A binder for this site had to cover exposed hydrophobic side chains while also satisfying the polar and charged groups around them. The target was a secretion system C-terminal sorting domain-containing protein from Cyclobacteriaceae, and the surface in question was a set of strands bordered by acidic loops. The binder was a nanobody. Every structure and every effect on binding described here was computed, not measured.

Target sequence: MVYPNPSISEFNVKTEYKGKMDINFISLDTEYKKLITSISSEEKVNIENIPKGNYWIIITIEGDTVYKTRWVKNE

Starting nanobody: QLQLVESGGGLVQAGGSLRLSCTASGSAMMMGWFRQGPGKEREFVAVLYDSGDNIYYVDSVKGRFTISRDNAKNTLYLQMNSLKSEDTAVYYCAANTFYDNISNRYWGKGTRVTVSS

This is the structural model for those sequences.
């Protein structure tokens, strides 16, 4: 689970998994895409440079998709 | 490579309806419609993602346009009702694949919709 949704400056993943995650931000509105690798689930993810809009979030662990959801960057 | 073929565009009077179709050569996680009006940048219209009820529309078409998919024909539809002159555009089908942390977006060649007053 990701929160808050919508987000302005905070992006958190709620999980018991403690290891490295790849977080894929795929715009629904444009061609923008971004991969952010979080080294630990307790690490805050910096979304400051992600444009406002609607996104599909896909999270992978060692290449396997473990979570996907719609997410909104509000500013 | 995923291939997308649109059809169903044409000339229609304001207030009328058209249905656009897009046939895909394979499956995609996300399919949708974009449009480009005269002198404008291409804009998002509607998207359907996953196989469930995950649908999103741009505000200007809500209540008038309906996106749907026929899984047996691997075909995406856009039912356009209550058409307005500002809906005049080339409509593009788009699809996203996702494999091994790589997302690719594919585009059709477009189908022209002209709404006359």
């Amino acid at each position: 689970m990701v929160y808050p949704n919508p987000s302005i400056s905070e992006f958190n993943v709620k999980t018991e998994y403690k290891g490295k995650m790849d977080i894929n931000f795929i715009s629904l509105d444009t061609e923008y895409k971004k991969l952010i690798t979080s080294i630990s689930s307790e690490e805050k993810v910096n979304i400051e440079n992600i444009p406002k809009g609607n996104y599909w979030i896909i999270i992978t662990i060692e290449g396997d998709t473990v979570y996907k959801t719609r997410w909104v960057k509000n500013e | 490579q995923l291939q997308l073929v649109e059809s169903g565009g044409g000339l229609v009077q304001a207030g009328g309806s058209l249905r656009l179709s897009c046939t895909a050569s394979g499956s995609a996680m996300m399919m949708g419609w974009f449009r480009q009006g005269p002198g404008k940048e291409r804009e998002f219209v509607a998207v359907l993602y996953d196989s469930g009820d995950n649908i999103y529309y741009v505000d200007s078409v809500k209540g008038r346009f309906t996106i749907s998919r026929d899984n047996a024909k691997n075909t995406l539809y856009l039912q356009m009702n209550s058409l307005k002159s500002e809906d005049t555009a080339v409509y593009y089908c788009a699809a996203n694949t996702f494999y091994d942390n790589i997302s690719n977006r594919y585009w059709g060649k477009g189908t022209r919709v002209t709404v006359s007053s």

Numbering runs sequentially along each chain, without an antibody scheme. In the starting model, the nanobody's M29, M30, Y49 and F98 covered a patch formed by the target's I26, L28, W56 and I58, with polar contacts around the edge. Each variant was made from the best design so far, the baseline, and compared with it.

Swapping Y to T at position 56, just past CDR2, and R to I at position 105, in CDR3, made predicted binding weaker. The nanobody's Y56 had touched the target's N54 and R70, while R105 had hydrogen-bonded to the target backbone at S27 and T30. The variant could not be placed reliably, so its contacts were unknown, and neither swap could be blamed alone.

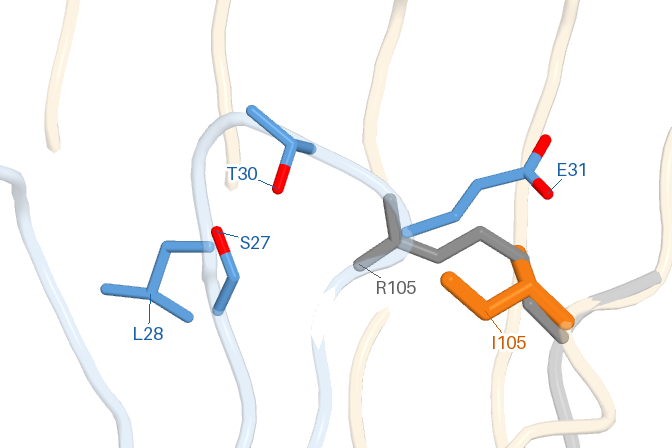
R to I at position 105, overlaid on the earlier pose, with the old side chain gray, the new one orange and target S27, L28, T30 and E31 blue. In every panel, a dashed line is a polar contact in that particular model; the text goes by what most predictions agree on, which may be fewer bonds.

A variant with two CDR3 swaps, N to W at position 96 and D to K at position 100, came out ahead in the prediction. N96 had only grazed target I26, whereas the tryptophan lay against target L28. D100 had lacked a steady partner, whereas the lysine rested on target G63 and formed a salt bridge with D64. Either the added hydrophobic cover or the better charge match could have helped, and both swaps entered the baseline.

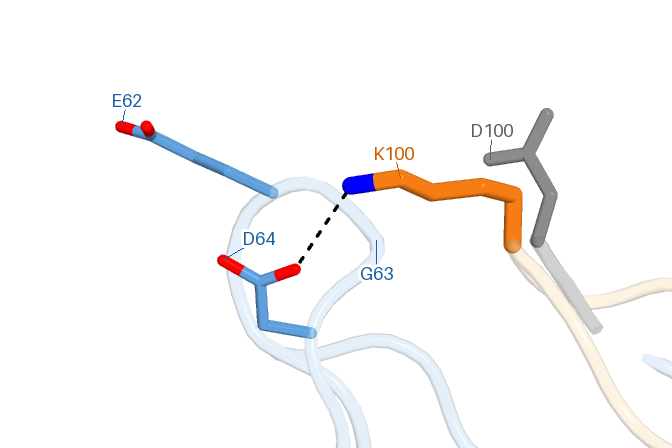
D to K at position 100, beside target E62, G63 and D64.

Changing Y to Q at position 49, in CDR2, and W to I at position 96 left predicted binding about the same. The glutamine kept the tyrosine's contact with target W56 but not with K68, and the isoleucine met target I26 in place of L28. Aromatic rings seemed dispensable at these positions, at least in this combination. The baseline stood.

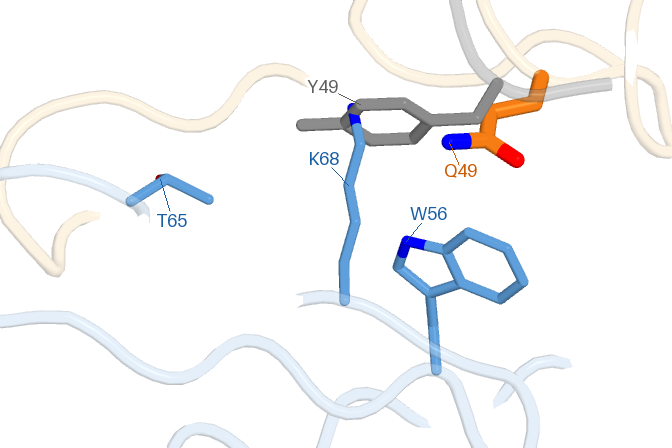
Y to Q at position 49, with target W56, T65 and K68.

With Y to F at position 49 alone, predicted binding was stronger. Without its hydroxyl, the ring still lay on target W56 and K68 and also reached T69. Nearby, the nanobody's M30, V47 and W96 picked up target I58, L28 and W56, respectively, although M29 left I58. The hydrophobic surfaces probably settled together more closely, and F49 was carried forward.

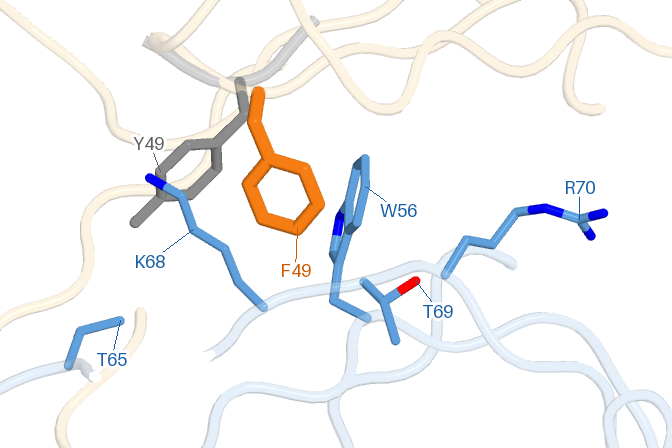
Y to F at position 49, among target W56, T65, K68, T69 and R70.

The swap of M to V at position 30, in CDR1, came out behind in the prediction. Methionine had spanned target W56 and I58, but valine reached only W56. The neighboring M29 gained contacts without making up the difference, which suggested that this patch needed more reach than a short, branched side chain offered.

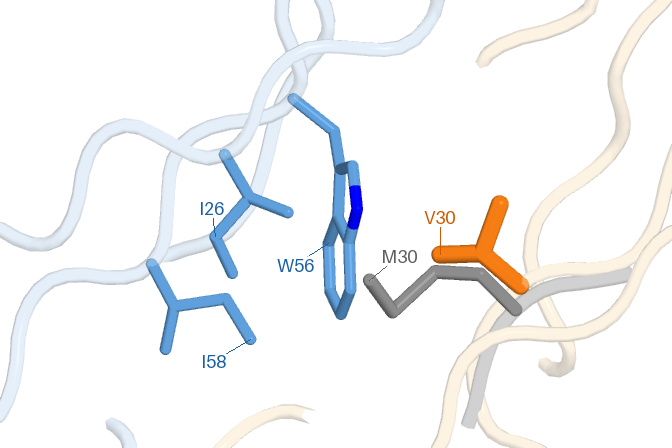
M to V at position 30, facing target I26, W56 and I58.

Predicted binding was much weaker after swapping F to L at position 49 and R to Y at position 105. The leucine stayed on target W56 but traded K68 and T69 for L28 and R70. In the baseline, R105 had hydrogen-bonded to the backbone of target L28 and T30 and paired with E31; tyrosine merely leaned on T30 and E31. Removing a cation from beside this acidic loop was a plausible cost, though it could not be separated from the leucine's effect.

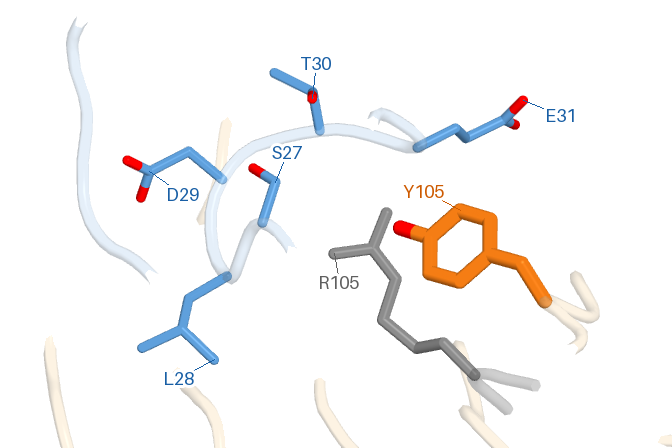
R to Y at position 105, along target S27 through E31.

Combining Y to D at position 56 with N to H at position 101, in CDR3, put the variant far behind in the prediction. The aspartate formed a salt bridge with target R70 but gave up the tyrosine's hydrogen bonds to T69 and the R70 backbone. N101 had hydrogen-bonded to target D22, N24 and T60, and histidine kept only the bond to N24. A compact amide, able to donate and accept at once, may have suited that cluster better. The nanobody's K100 also lost target D64.

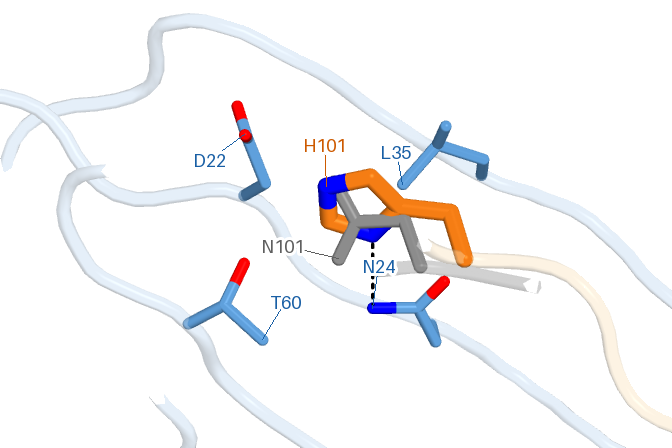
N to H at position 101, with target D22, N24, L35 and T60.

The variant carrying S to K at position 51, in CDR2, and N to V at position 101 had much weaker predicted binding. S51 had only brushed target K68, and no trustworthy pose emerged for the new side chains. Valine could not have supplied the asparagine's hydrogen bonds, and the lysine may have been repelled by K68, but both explanations rested on chemistry alone.

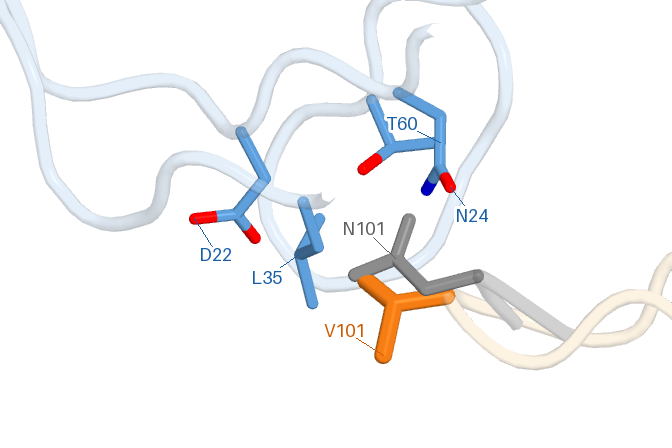
N to V at position 101, shown with target D22, N24, L35 and T60.

Swapping D to T at position 50, in CDR2, and R to N at position 105 weakened predicted binding greatly. Neither new side chain held a steady contact. The salt bridge from D50 to target K68 disappeared, as did the arginine's hold on the target loop from L28 to E31. Losing charged anchors on separate parts of the site probably explained the size of the drop.

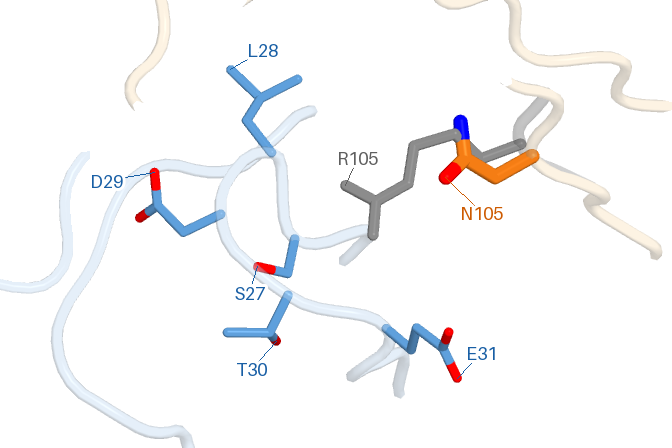
R to N at position 105, beside target S27 through E31.

A variant with F to W at position 49 and S to E at position 103, in CDR3, came out far behind in the prediction. Tryptophan kept target W56 and K68 but lost T69, while the nanobody's M30 slipped off target I58 and W96 off target W56. Glutamate preserved the serine's contact with target I26 and its backbone hydrogen bond to K33, and even added a salt bridge to K33. Disturbed packing, or the cost of desolvating a charge beside I26, may have outweighed that gain.

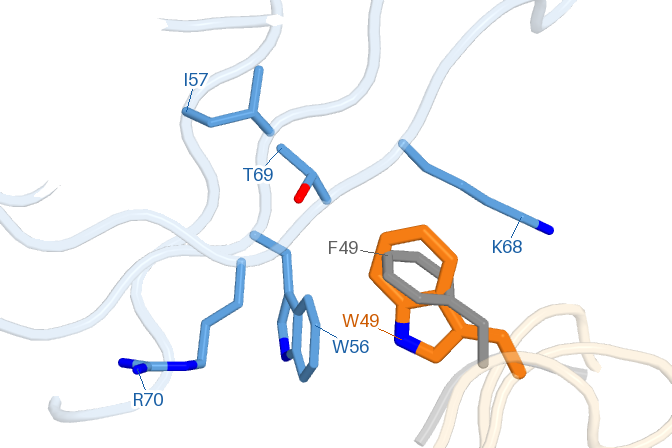
F to W at position 49, with target W56, I57, K68, T69 and R70.

Swapping L to M at position 48, at the start of CDR2, made no appreciable difference to the prediction. Both side chains only skimmed target W56, so there was little to gain or lose, and leucine stayed.

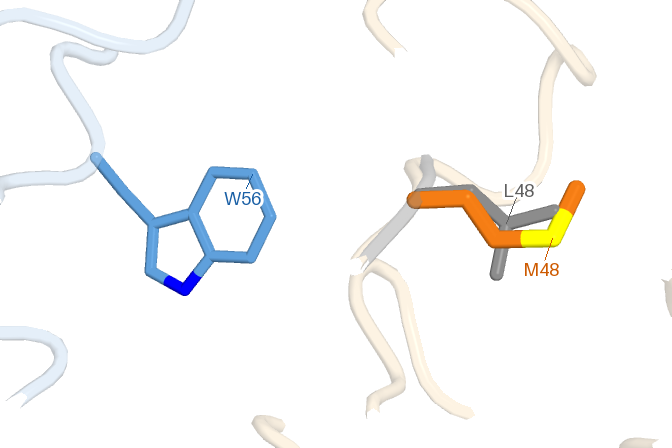
L to M at position 48, near target W56.

When N to Y at position 101 was paired with S to W at position 103, predicted binding was far weaker. The small original residues had fitted against the target's strands, N101 at D22, N24 and T60, and S103 at I26 and K33. The large rings may simply not have fitted there, though the model gave no dependable pose in which to check.

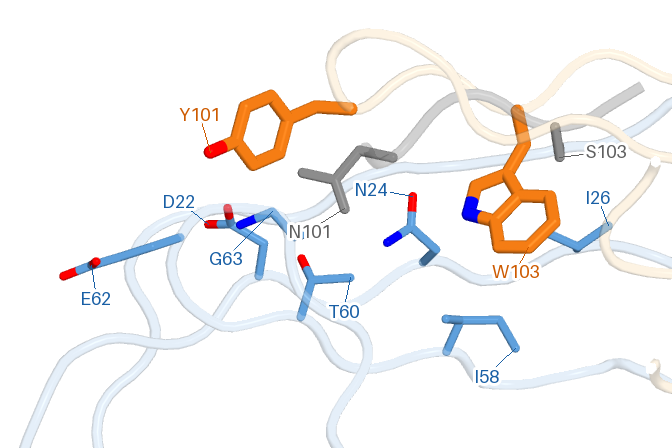
N to Y at position 101 and S to W at position 103, with target D22, N24, I26, I58, T60, E62 and G63.

Exchanging K to R at position 100 and R to K at position 105 left the variant level with the baseline in the prediction. R100 stayed on target G63 without the salt bridge to D64, and K105 kept only the hydrogen bond to the backbone of target L28. Positive charge near these acidic loops perhaps mattered more than the exact pairings. The variant was not adopted.

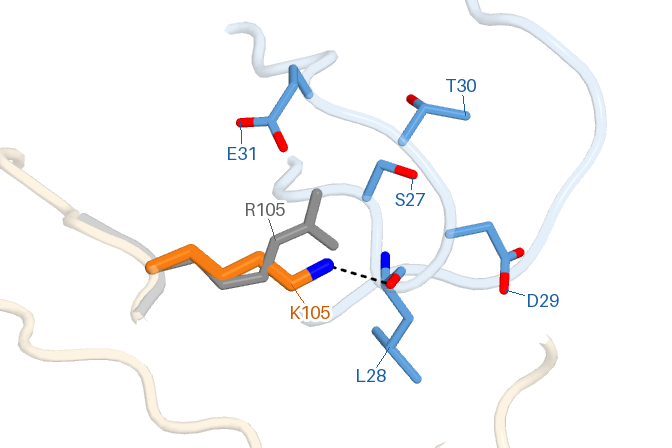
R to K at position 105, along target S27 through E31.

Predicted binding was essentially unchanged by M to F at position 30 together with Y to W at position 56. Phenylalanine still spanned target W56 and I58, as valine had not, and added K68. The new tryptophan lay on target W56 and R70 but lacked the tyrosine's hydrogen bonds. Extra packing may have offset the lost polar contacts, and neither swap was kept.

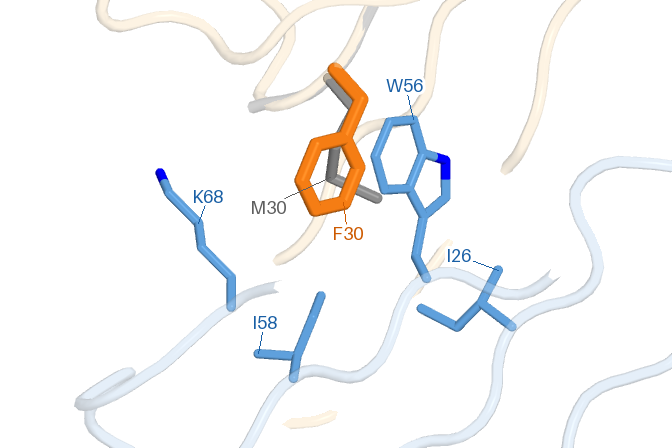
M to F at position 30, facing target I26, W56, I58 and K68.

Swapping F to Y at position 49 and S to G at position 103 gave much weaker predicted binding. Restoring the hydroxyl cost the contact with target T69 and loosened the surrounding hydrophobic packing. Glycine retained the backbone hydrogen bond to target K33 but had no side chain to lay on I26. Since the drop exceeded the earlier gap between tyrosine and phenylalanine, glycine probably contributed, perhaps also by making CDR3 more flexible.

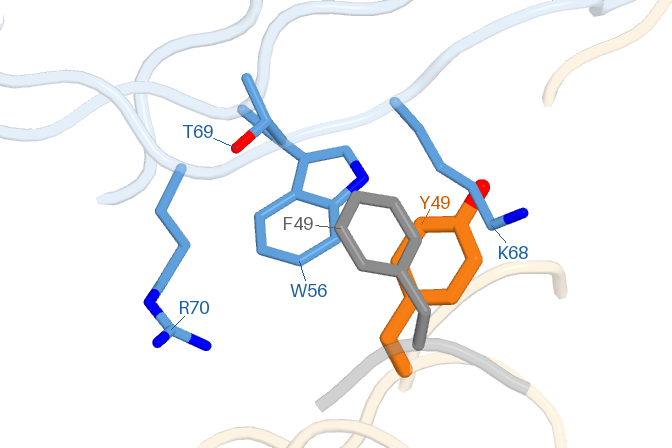
F to Y at position 49, with target W56, K68, T69 and R70.

The combination of F to D at position 49 and K to R at position 100 came out ahead in the prediction. Aspartate gave up the ring's contacts with target W56 and T69 and joined D50 in pairing with target K68. The nanobody's N54 now lay on target W56 and hydrogen-bonded to the K68 backbone, while R100 made the same contacts as the lysine. The reorganization around K68 was the likelier source of the gain, although no variant isolated it. Both swaps entered the baseline.

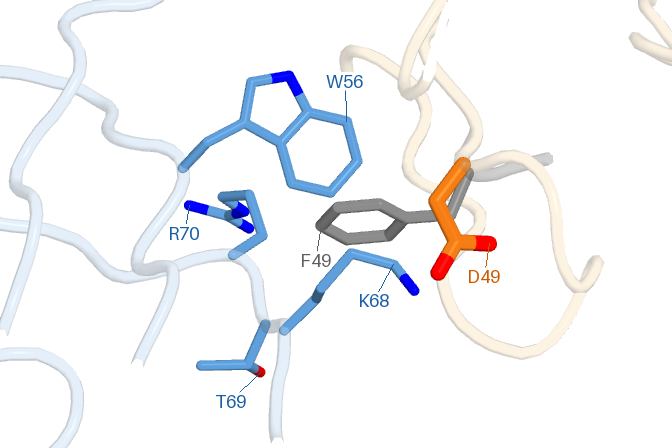
F to D at position 49, among target W56, K68, T69 and R70.

On its own, R to K at position 105 left predicted binding about where it was. Lysine kept the hydrogen bonds to the backbone of target L28 and T30 but not the salt bridge with E31. That bridge therefore seemed dispensable as long as a long, cationic donor reached the loop. Arginine remained in the baseline.

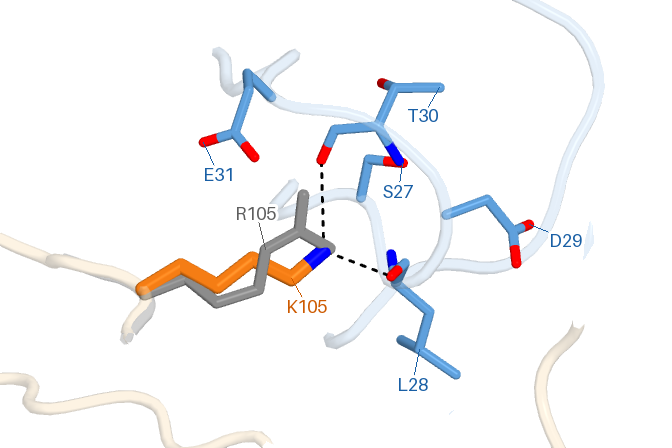
R to K at position 105, beside target S27, L28, D29, T30 and E31.

Changing N to Y at position 54, in CDR2, made predicted binding weaker. The tyrosine rested against target K68 but lost both the asparagine's hydrogen bond to that backbone and its contact with target W56. The smaller amide apparently fitted between them in a way the ring could not.

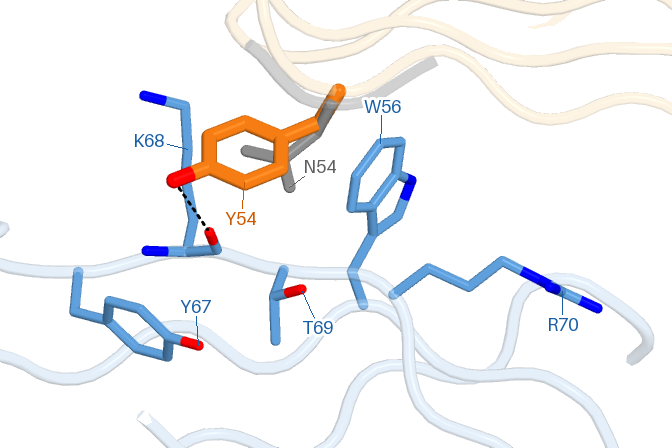
N to Y at position 54, with target W56 and Y67 through R70.

With L to S at position 48, the variant came out neither ahead nor behind in the prediction. Serine, like leucine, made only glancing contact with target W56, consistent with a position that contributed little directly to the interface. The swap was not retained.

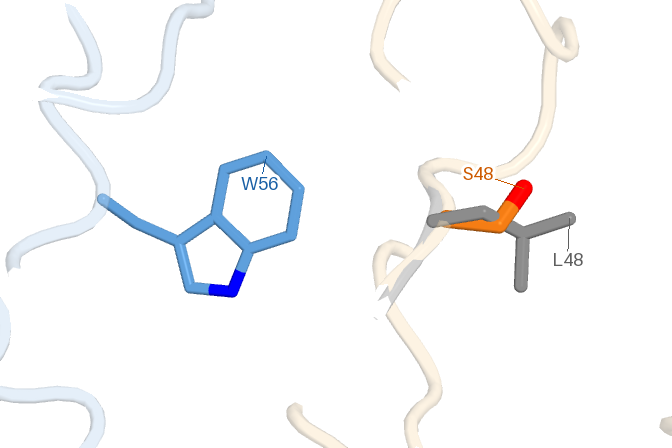
L to S at position 48, near target W56.

The best design overall was the baseline that carried Y to D at position 49, N to W at position 96 and D to R at position 100 relative to the start. Its predicted binding was far stronger than the starting nanobody's, and its interface was modelled with confidence.

Final nanobody: QLQLVESGGGLVQAGGSLRLSCTASGSAMMMGWFRQGPGKEREFVAVLDDSGDNIYYVDSVKGRFTISRDNAKNTLYLQMNSLKSEDTAVYYCAAWTFYRNISNRYWGKGTRVTVSS

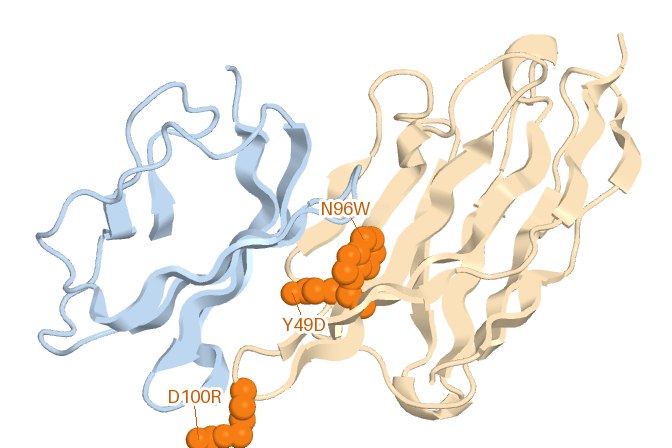
The whole final complex, with the target pale blue, the nanobody pale orange and the side chains that differ from the start as orange spheres.

Taken together, the predictions favored a binder that covered the target's I26, L28, W56 and I58 with hydrophobic side chains and matched the charges around them. The nanobody's M30, V47, W96 and F98 supplied much of that cover, although V47 and F98 were never varied, and position 30 appeared to need enough length to reach I58. Target K68 was best met by aspartates at positions 49 and 50, with the nanobody's N54 bonding to its backbone. Where position 49 held a ring, phenylalanine was preferred to tyrosine. The acidic loops favored lysine or arginine at positions 100 and 105, and the strands favored a small amide at 101 and serine at 103. Position 48 tolerated both replacements tried.

The predictions argued against valine at position 30 and tyrosine at 54. On the less direct evidence of paired swaps, they also disfavored a neutral residue at 50 or 105, a small one at binder position 56, and each replacement tried for N101 or S103, even when the variant gained a salt bridge.